Side-chain replacements in a minibinder modelled against a Chloroflexota peroxidase

Target, a peroxidase from Chloroflexota (possibly a single domain of it): MTKRQRALATVAEKLSSTPTRMVEGDWQPLRDLGFDDQACLEVAHIVGLFNYLTRLADGLGLQLDPETLEAAETGIALKRAES

Starting binder, 94 residues: QRVDFGVQFLSSVSGPTARRLERLFETREDRGVREAIAGALLAADGDEEALERFVRRVLRQVAEKLGLSDEWVEREVSRHRDRLRRAVERLARQ

Co-folded model of the target and the binder:
Amino acid sequence: MTKRQRALATVAEKLSSTPTRMVEGDWQPLRDLGFDDQACLEVAHIVGLFNYLTRLADGLGLQLDPETLEAAETGIALKRAES
Amino acid sequence: QRVDFGVQFLSSVSGPTARRLERLFETREDRGVREAIAGALLAADGDEEALERFVRRVLRQVAEKLGLSDEWVEREVSRHRDRLRRAVERLARQ
Repeated sequence: MTKRQRALATVAEKLSSTPTRMVEGDWQPLRDLGFDDQACLEVAHIVGLFNYLTRLADGLGLQLDPETLEAAETGIALKRAES
Repeated sequence: QRVDFGVQFLSSVSGPTARRLERLFETREDRGVREAIAGALLAADGDEEALERFVRRVLRQVAEKLGLSDEWVEREVSRHRDRLRRAVERLARQ
């Protein structure tokens, strides 16, 4: 992973797991890479959206179908996405 | 049986992004954390289509469980489309 990808992953991890412990310094690695306030806000928005979707799915007890599991394990996702 | 949406999500992405996500998923136990990392990285890769496919997939499963229509699914997907576009616009060029 690139420095940029690692910085994004680190912020996304903390924001997802312990959002109430976020401090200004947690954003600094992204700012050092050139992320302005609006870019950091978009990071927070996309993280929040995926957290929302995950909670929706988990809360409703949704299950992964066998065909989706097989595709993910074999890396044939493009073939299934065409269906 | 618990569903790992990170696994479902990987079925809708391809190539180098899927391989990076697989490594992240091996090292993190919290599915919500893994999927949020995936969302941020896909936006940074400019893969708006993969982001939208993930959103649609979750909402289709909700609709299936609750007996909601395909029209409901597409309306809900459209509510998130601007968010996905903005994330890609800001993150993919950084």

The site was largely helical, with a nonpolar surface running from target Val43 through Ile46, Val47, Leu49, Phe50 and Leu53 to Leu56, and on into a loop bearing Leu60 and Leu62. The binder covered it mainly with its third, fourth and fifth helices, while binder Arg28, Arg31 and Arg83 formed salt bridges with target Glu13, Asp58 and Glu42, respectively. All structures and outcomes were computed, and none was confirmed by experiment. In each round, replacements were made in the best design so far, termed the parent sequence, and compared with it.

Round 1 tested Glu35Asp + Ala40Glu, and the predicted call was far worse. Both positions lay in the binder's third helix, where Glu35 had hydrogen-bonded to target Thr54 and Ala40 had grazed target Leu8, Ala12 and Ile46. The variant could not be placed reliably on the target. The shorter aspartate may have fallen out of reach, or glutamate may have pushed a charge into nonpolar surroundings. The pair was discarded.

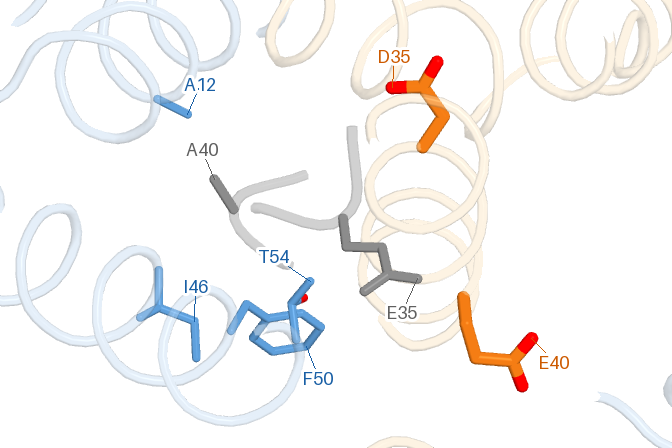
Glu35Asp + Ala40Glu laid onto the parent pose near target Ala12, Ile46, Phe50 and Thr54, with old side chains gray, new ones orange and target residues blue. The close-ups each come from a single predicted structure, whose polar contacts are dashed; the text goes by what most predictions agree on, which may be fewer bonds.

In round 2, introducing Ser11Pro + Arg28Leu + Ala40Phe greatly decreased the predicted affinity. No dependable pose emerged, and each replacement offered a possible cause. Proline could disrupt the binder's first helix, leucine could not maintain the salt bridge from the binder's loop to target Glu13, and phenylalanine might be too bulky for the space beside target Leu8 and Ile46. None was kept.

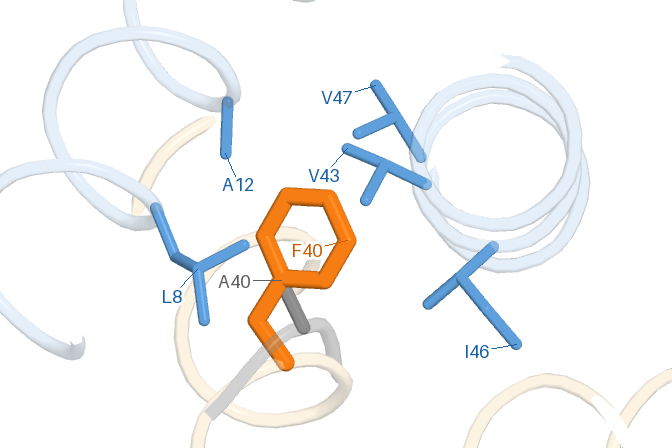
Ala40Phe among target Leu8, Ala12, Val43, Ile46 and Val47.

In round 3, predicted affinity following Arg83Lys turned out essentially unchanged. From the binder's fifth helix, arginine had paired with target Glu42 and both hydrogen-bonded to and lain against target His45. Lysine only brushed target Glu42 and Leu49, while a shift in pose brought binder Val62 against target Leu62. The arginine's polar contacts thus appeared dispensable, or were offset by the new packing. The parent sequence was retained.

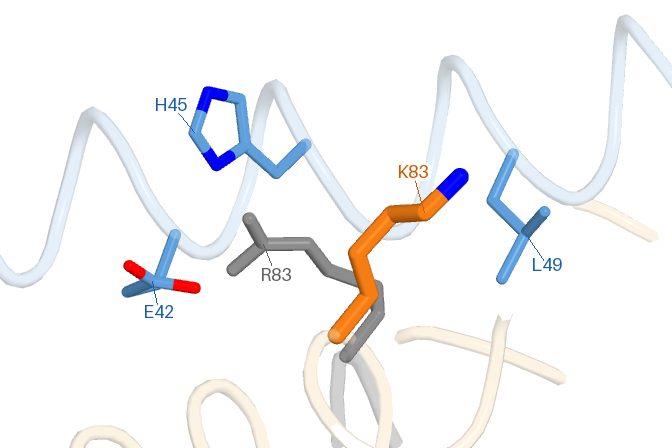
Arg83Lys beside target Glu42, His45 and Leu49.

With Ala36Val in round 4, the binder was predicted to bind less avidly. Alanine in the third helix had rested on target Val47. Valine also reached target Ser16, Phe50 and Asn51, but binder Val33 lost its contact with target Ser16. A branched side chain probably crowded a closely fitted spot, so that touching more of the target brought no benefit. Alanine stayed.

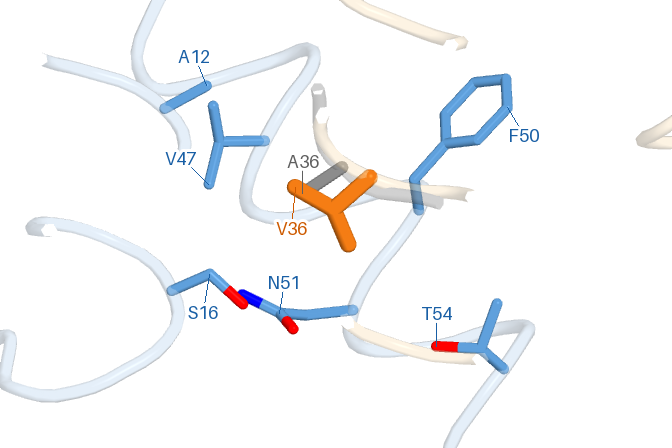
Ala36Val surrounded by target Ser16, Val47, Phe50 and Asn51.

The computed outcome for Gln8Leu + Arg28Glu in round 5 was a large loss against the parent sequence. Gln8, in the binder's first helix, had made only glancing contact with target Thr68, whereas binder Arg28 had paired with target Glu13. The variant had no trustworthy pose. Placing one carboxylate opposite another was the more plausible cause, although the replacements were not separated, and both were dropped.

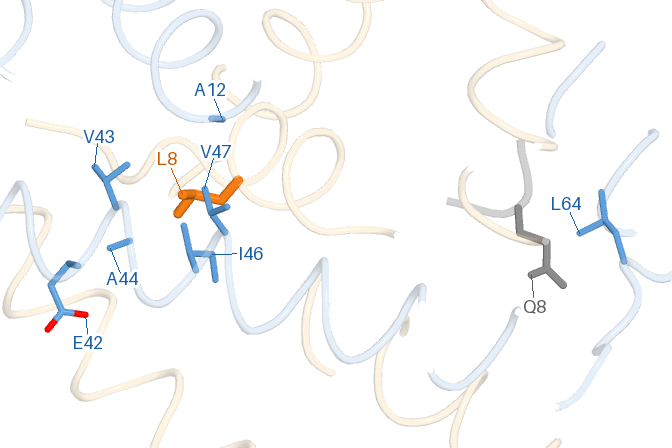
Gln8Leu laid onto the parent pose, with target Ala12, Val43, Ile46, Val47 and Leu64 among the residues drawn.

Round 6 tested Leu51Arg, and the predicted call was far worse. Leucine in the binder's fourth helix had lain against the ring of target Phe50, and with arginine no credible complex was obtained. A long, charged side chain presumably fitted poorly at this snug nonpolar contact. Leucine was retained.

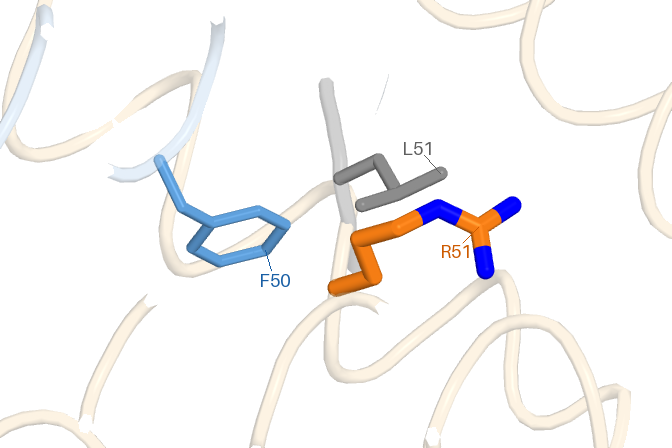
Leu51Arg next to target Phe50.

In round 7, introducing Val33Asn decreased the modelled affinity. Valine, early in the binder's third helix, had packed against target Glu13, Ser16 and Ser17. Asparagine still met the first two and hydrogen-bonded to the last. That bond may not have repaid the cost of taking water away from an amide, and asparagine is also a poor helix former. The replacement was rejected.

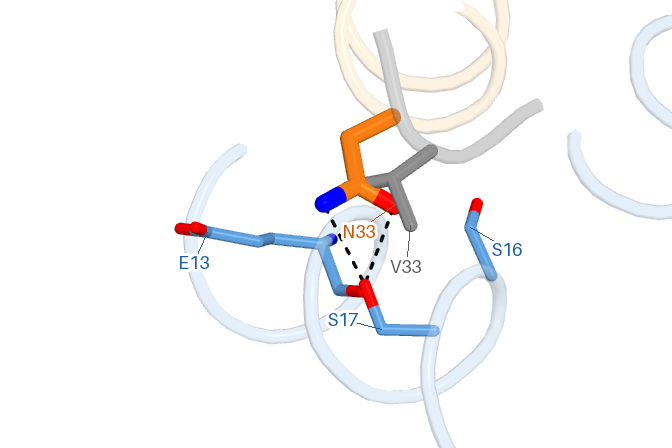
Val33Asn facing target Glu13, Ser16 and Ser17.

In round 8, predicted affinity following Gly32Arg turned out higher. Glycine in the binder's third helix had scarcely reached target Ser16, Asn51 and Thr54. Arginine hydrogen-bonded to the backbone of target Ser16 and lay along Asn51 and Thr54, and in the shifted pose binder Val62 met target Leu62. Filling this polar gap, perhaps with a steadier helix once glycine was gone, apparently outweighed the like charge of nearby target Arg55. The variant became the parent sequence.

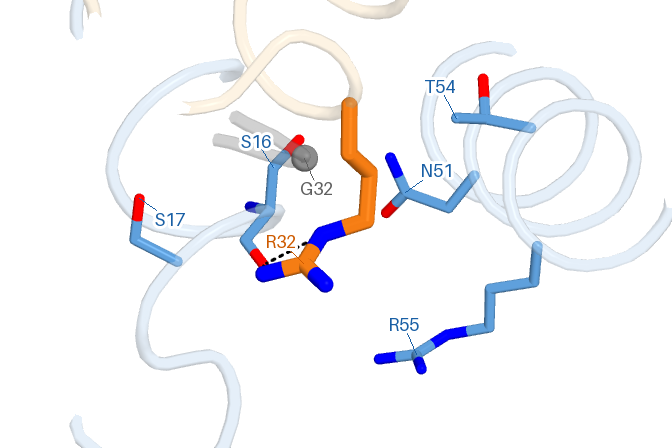
Gly32Arg near target Ser16, Asn51, Thr54 and Arg55.

With Ala40Val + Leu59Phe in round 9, the binder was expected to bind more avidly. Valine turned the marginal contacts of binder position 40 into packing against target Leu8, Ala12 and Ile46. In the fourth helix, Phe59 settled on target Leu53 and Leu56, where leucine had only grazed the latter. The pose shifted, and binder Arg31 came against target Thr54 as binder Glu35 lost its hydrogen bond to it. Fuller nonpolar packing was the likely benefit, though neither replacement could be credited alone. Both were carried forward.

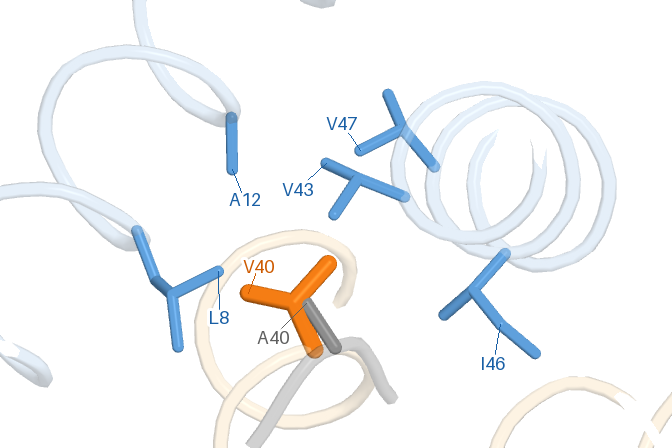
Ala40Val among target Leu8, Ala12, Val43, Ile46 and Val47.

The computed outcome for Phe5Leu + Gln8Leu + Phe54Thr in round 10 was a gain over the parent sequence. In the binder's first helix, Leu5 reached target Thr54, where phenylalanine had made no steady contact, and Leu8 brushed target Thr68. In the fourth helix, the new threonine kept the contact with target Phe50 but gave up target Leu53. Binder Arg32 now also packed against target Ser16, and binder Arg31 left target Thr54. Removing two bulky rings may have let the helices reseat, but the individual contributions were unresolved. All three entered the parent sequence, and the acceptance of Gln8Leu here cast further suspicion on Arg28Glu in round 5.

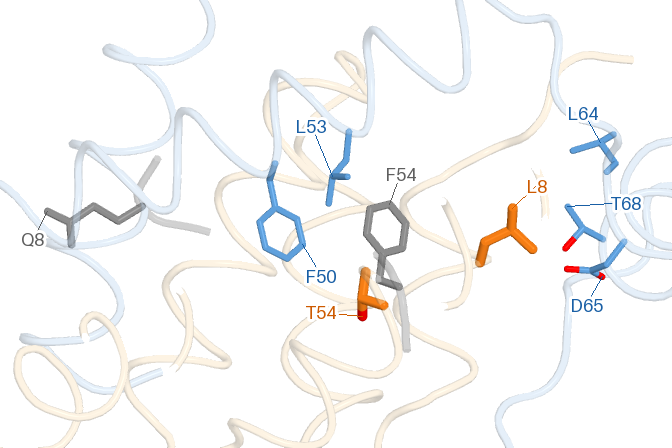
Phe54Thr and Gln8Leu with target Phe50, Leu53, Leu64, Asp65 and Thr68.

Round 11 tested Glu22Arg, and the predicted call was no real difference. Glutamate in the binder's second helix had made no consistent contact, whereas arginine hydrogen-bonded to the backbone of target Ala72. Such a peripheral bond probably added little in competition with water, and it was not adopted.

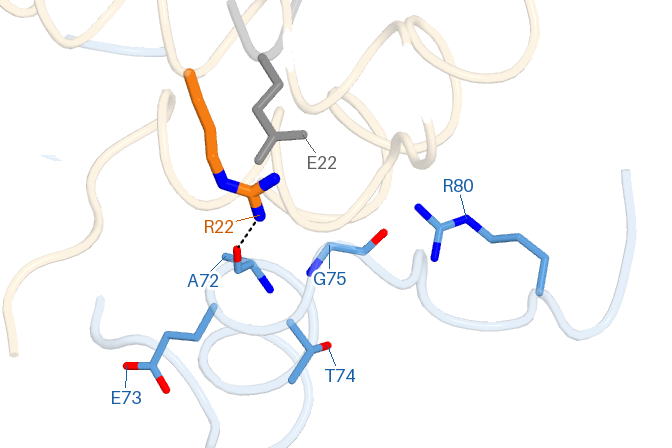
Glu22Arg near target Ala72, Glu73, Thr74, Gly75 and Arg80.

In round 12, introducing Leu10Asp left the predicted affinity about the same. Leucine in the binder's first helix had no lasting target contact, and aspartate formed a salt bridge with target Arg6. As the pose moved, binder Arg32 drew away from target Arg55, but binder Arg28 lost its bridge to target Glu13. These electrostatic changes may have cancelled. The parent sequence stood.

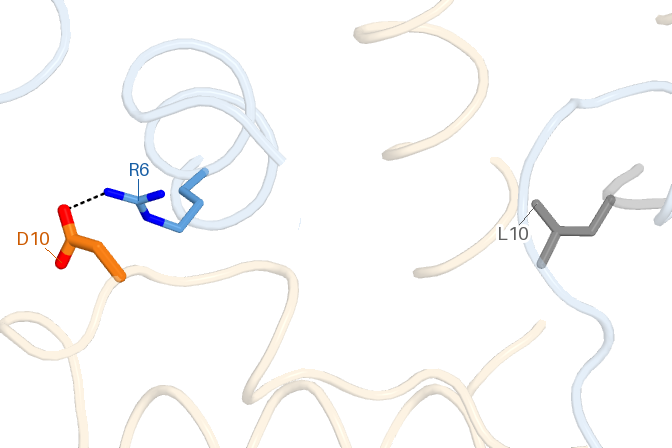
Leu10Asp beside target Arg6, with the parent binder laid onto the new pose.

In round 13, modelled affinity following Thr27Glu + Ala43Ser turned out practically unchanged. Binder position 27, in the second helix, stayed clear of the target, and Ser43, in the third, only skimmed target Ile46. Elsewhere, gains such as a backbone hydrogen bond from binder Arg32 to target Asn51 accompanied the loss of its contacts with target Ser16. Neither position seemed to bear much of the interface, and the pair was set aside.

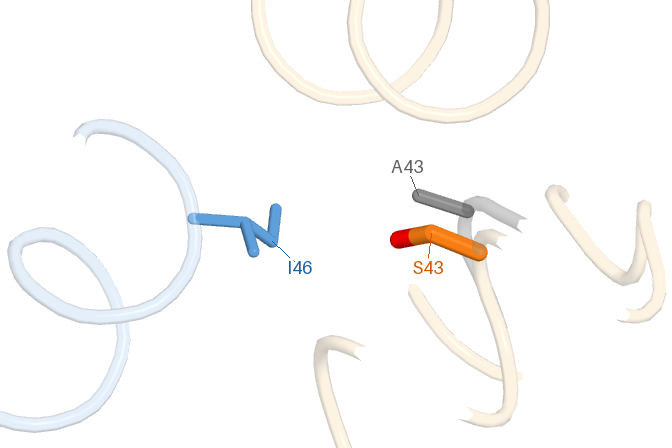
Ala43Ser next to target Ile46.

With Leu51Phe in round 14, the binder was predicted to bind far less avidly. Phenylalanine preserved the contact with target Phe50 and added target Ile46, and binder Arg86 gained a salt bridge with target Glu42. The contacts did not explain the loss. Together with Leu51Arg, it suggested that this position had little room for anything larger than leucine, which was kept.

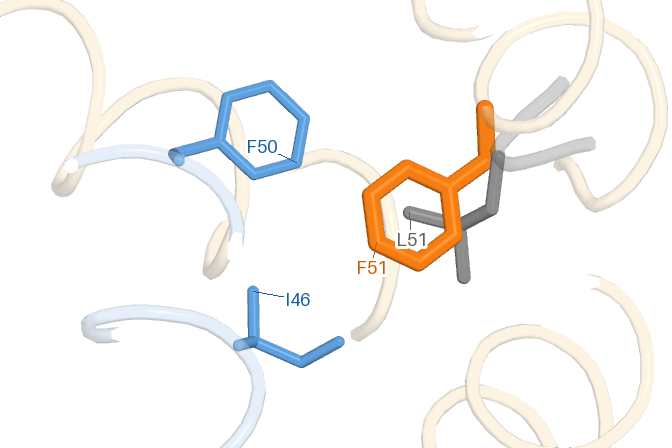
Leu51Phe against target Ile46 and Phe50.

The computed outcome for Leu10Met + Arg31Lys + Val62His in round 15 was a loss against the parent sequence. Binder Met10 stayed off the target, and binder Lys31 preserved the salt bridge with target Asp58 while touching target Thr54. In the fourth helix, Val62 had nestled among target Leu56, Leu60 and Leu62, but histidine met only Leu60, against which binder Lys65 no longer packed. A polar ring in this leucine cluster was the likeliest cause, though it was not tested alone. The set was discarded.

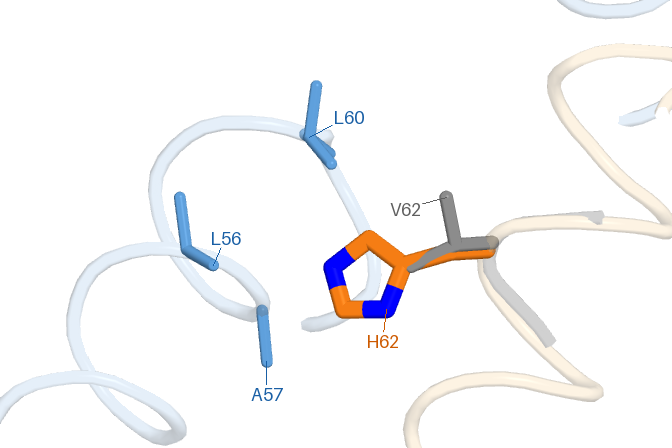
Val62His near target Leu56, Ala57 and Leu60, with the parent binder laid onto the new pose.

Round 16 tested Ala44Ile + Asp45Leu + Gln61Met, and the predicted call was far worse. Binder Ala44 and Asp45, late in the third helix, had lightly touched target Arg4, Gln5 and Leu8, and binder Gln61 had lain on target Leu62. All three replacements added nonpolar character, yet no reliable pose resulted, leaving the cause unclear. None was carried forward.

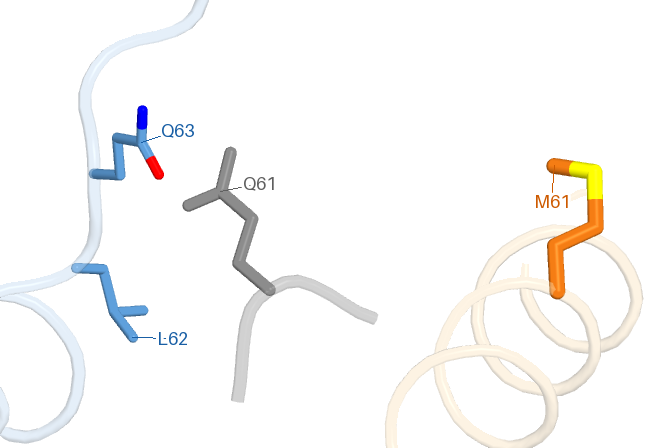
Gln61Met laid onto the parent pose beside target Leu62 and Gln63.

In round 17, introducing Glu35Phe + Ile37Leu + Val40Leu decreased the predicted affinity. Along the binder's third helix, Phe35 packed against target Phe50 and Leu53, and Leu37 kept the contact with target Ala9. Leu40 still met target Ala12 and Ile46 but traded Leu8 for Val43 and Val47. The added bulk may have spoiled the seating of the helix. Every design with a side chain larger than valine at position 40 fared worse, though always with other replacements present. The parent sequence was retained.

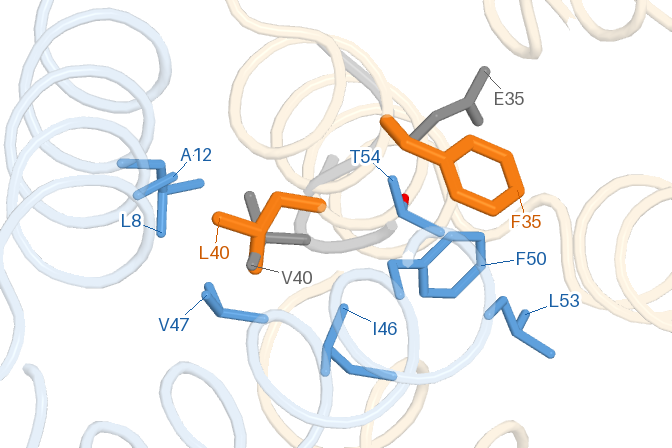
Val40Leu and Glu35Phe with target Leu8, Ala12, Ile46, Val47, Phe50 and Leu53.

The best design was that of round 10, carrying Phe5Leu + Gln8Leu + Gly32Arg + Ala40Val + Phe54Thr + Leu59Phe. It was predicted to bind far better than the starting binder, with a confidently modelled interface.

Final binder: QRVDLGVLFLSSVSGPTARRLERLFETREDRRVREAIAGVLLAADGDEEALERTVRRVFRQVAEKLGLSDEWVEREVSRHRDRLRRAVERLARQ

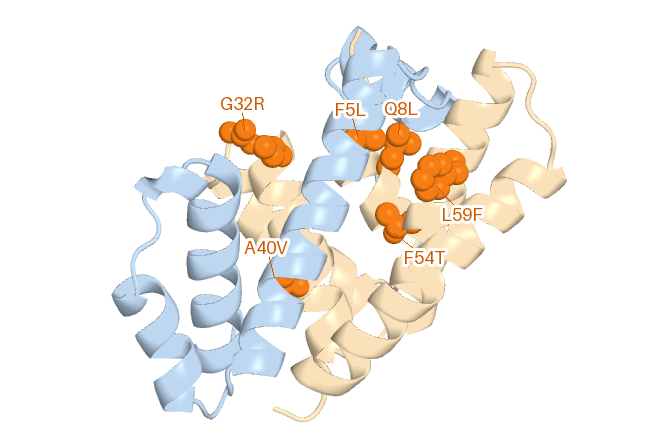
The final complex, with the target pale blue, the binder pale orange and side chains that differ from the start as orange spheres.

Overall, the predictions favored nonpolar side chains closely matched in size to the target's helical surface. The clearest preferences, each from single replacements, were binder Leu51 against target Phe50, a small Ala36 over target Val47, and Val33 beside target Glu13. Evidence from combined replacements supported binder Val40 against target Leu8, Ala12 and Ile46, Phe59 against target Tyr52, Leu53 and Leu56, and Val62 in the target's leucine cluster. The smaller Leu5 and Thr54 in the binder were likewise favored only as part of a set.

At the polar border, the predictions favored arginine over glycine at binder position 32, reaching target Ser16 and Asn51. They also supported keeping positive charges opposite target Glu13 and Asp58, although the bridge to Glu13 was once lost without net cost and lysine served about as well as arginine at binder position 83. They argued against extra bulk at binder positions 36 and 51, anything beyond valine at 40, charged or polar groups within nonpolar contacts, and an acid facing target Glu13. New hydrogen bonds or salt bridges at the periphery brought no predicted gain on their own.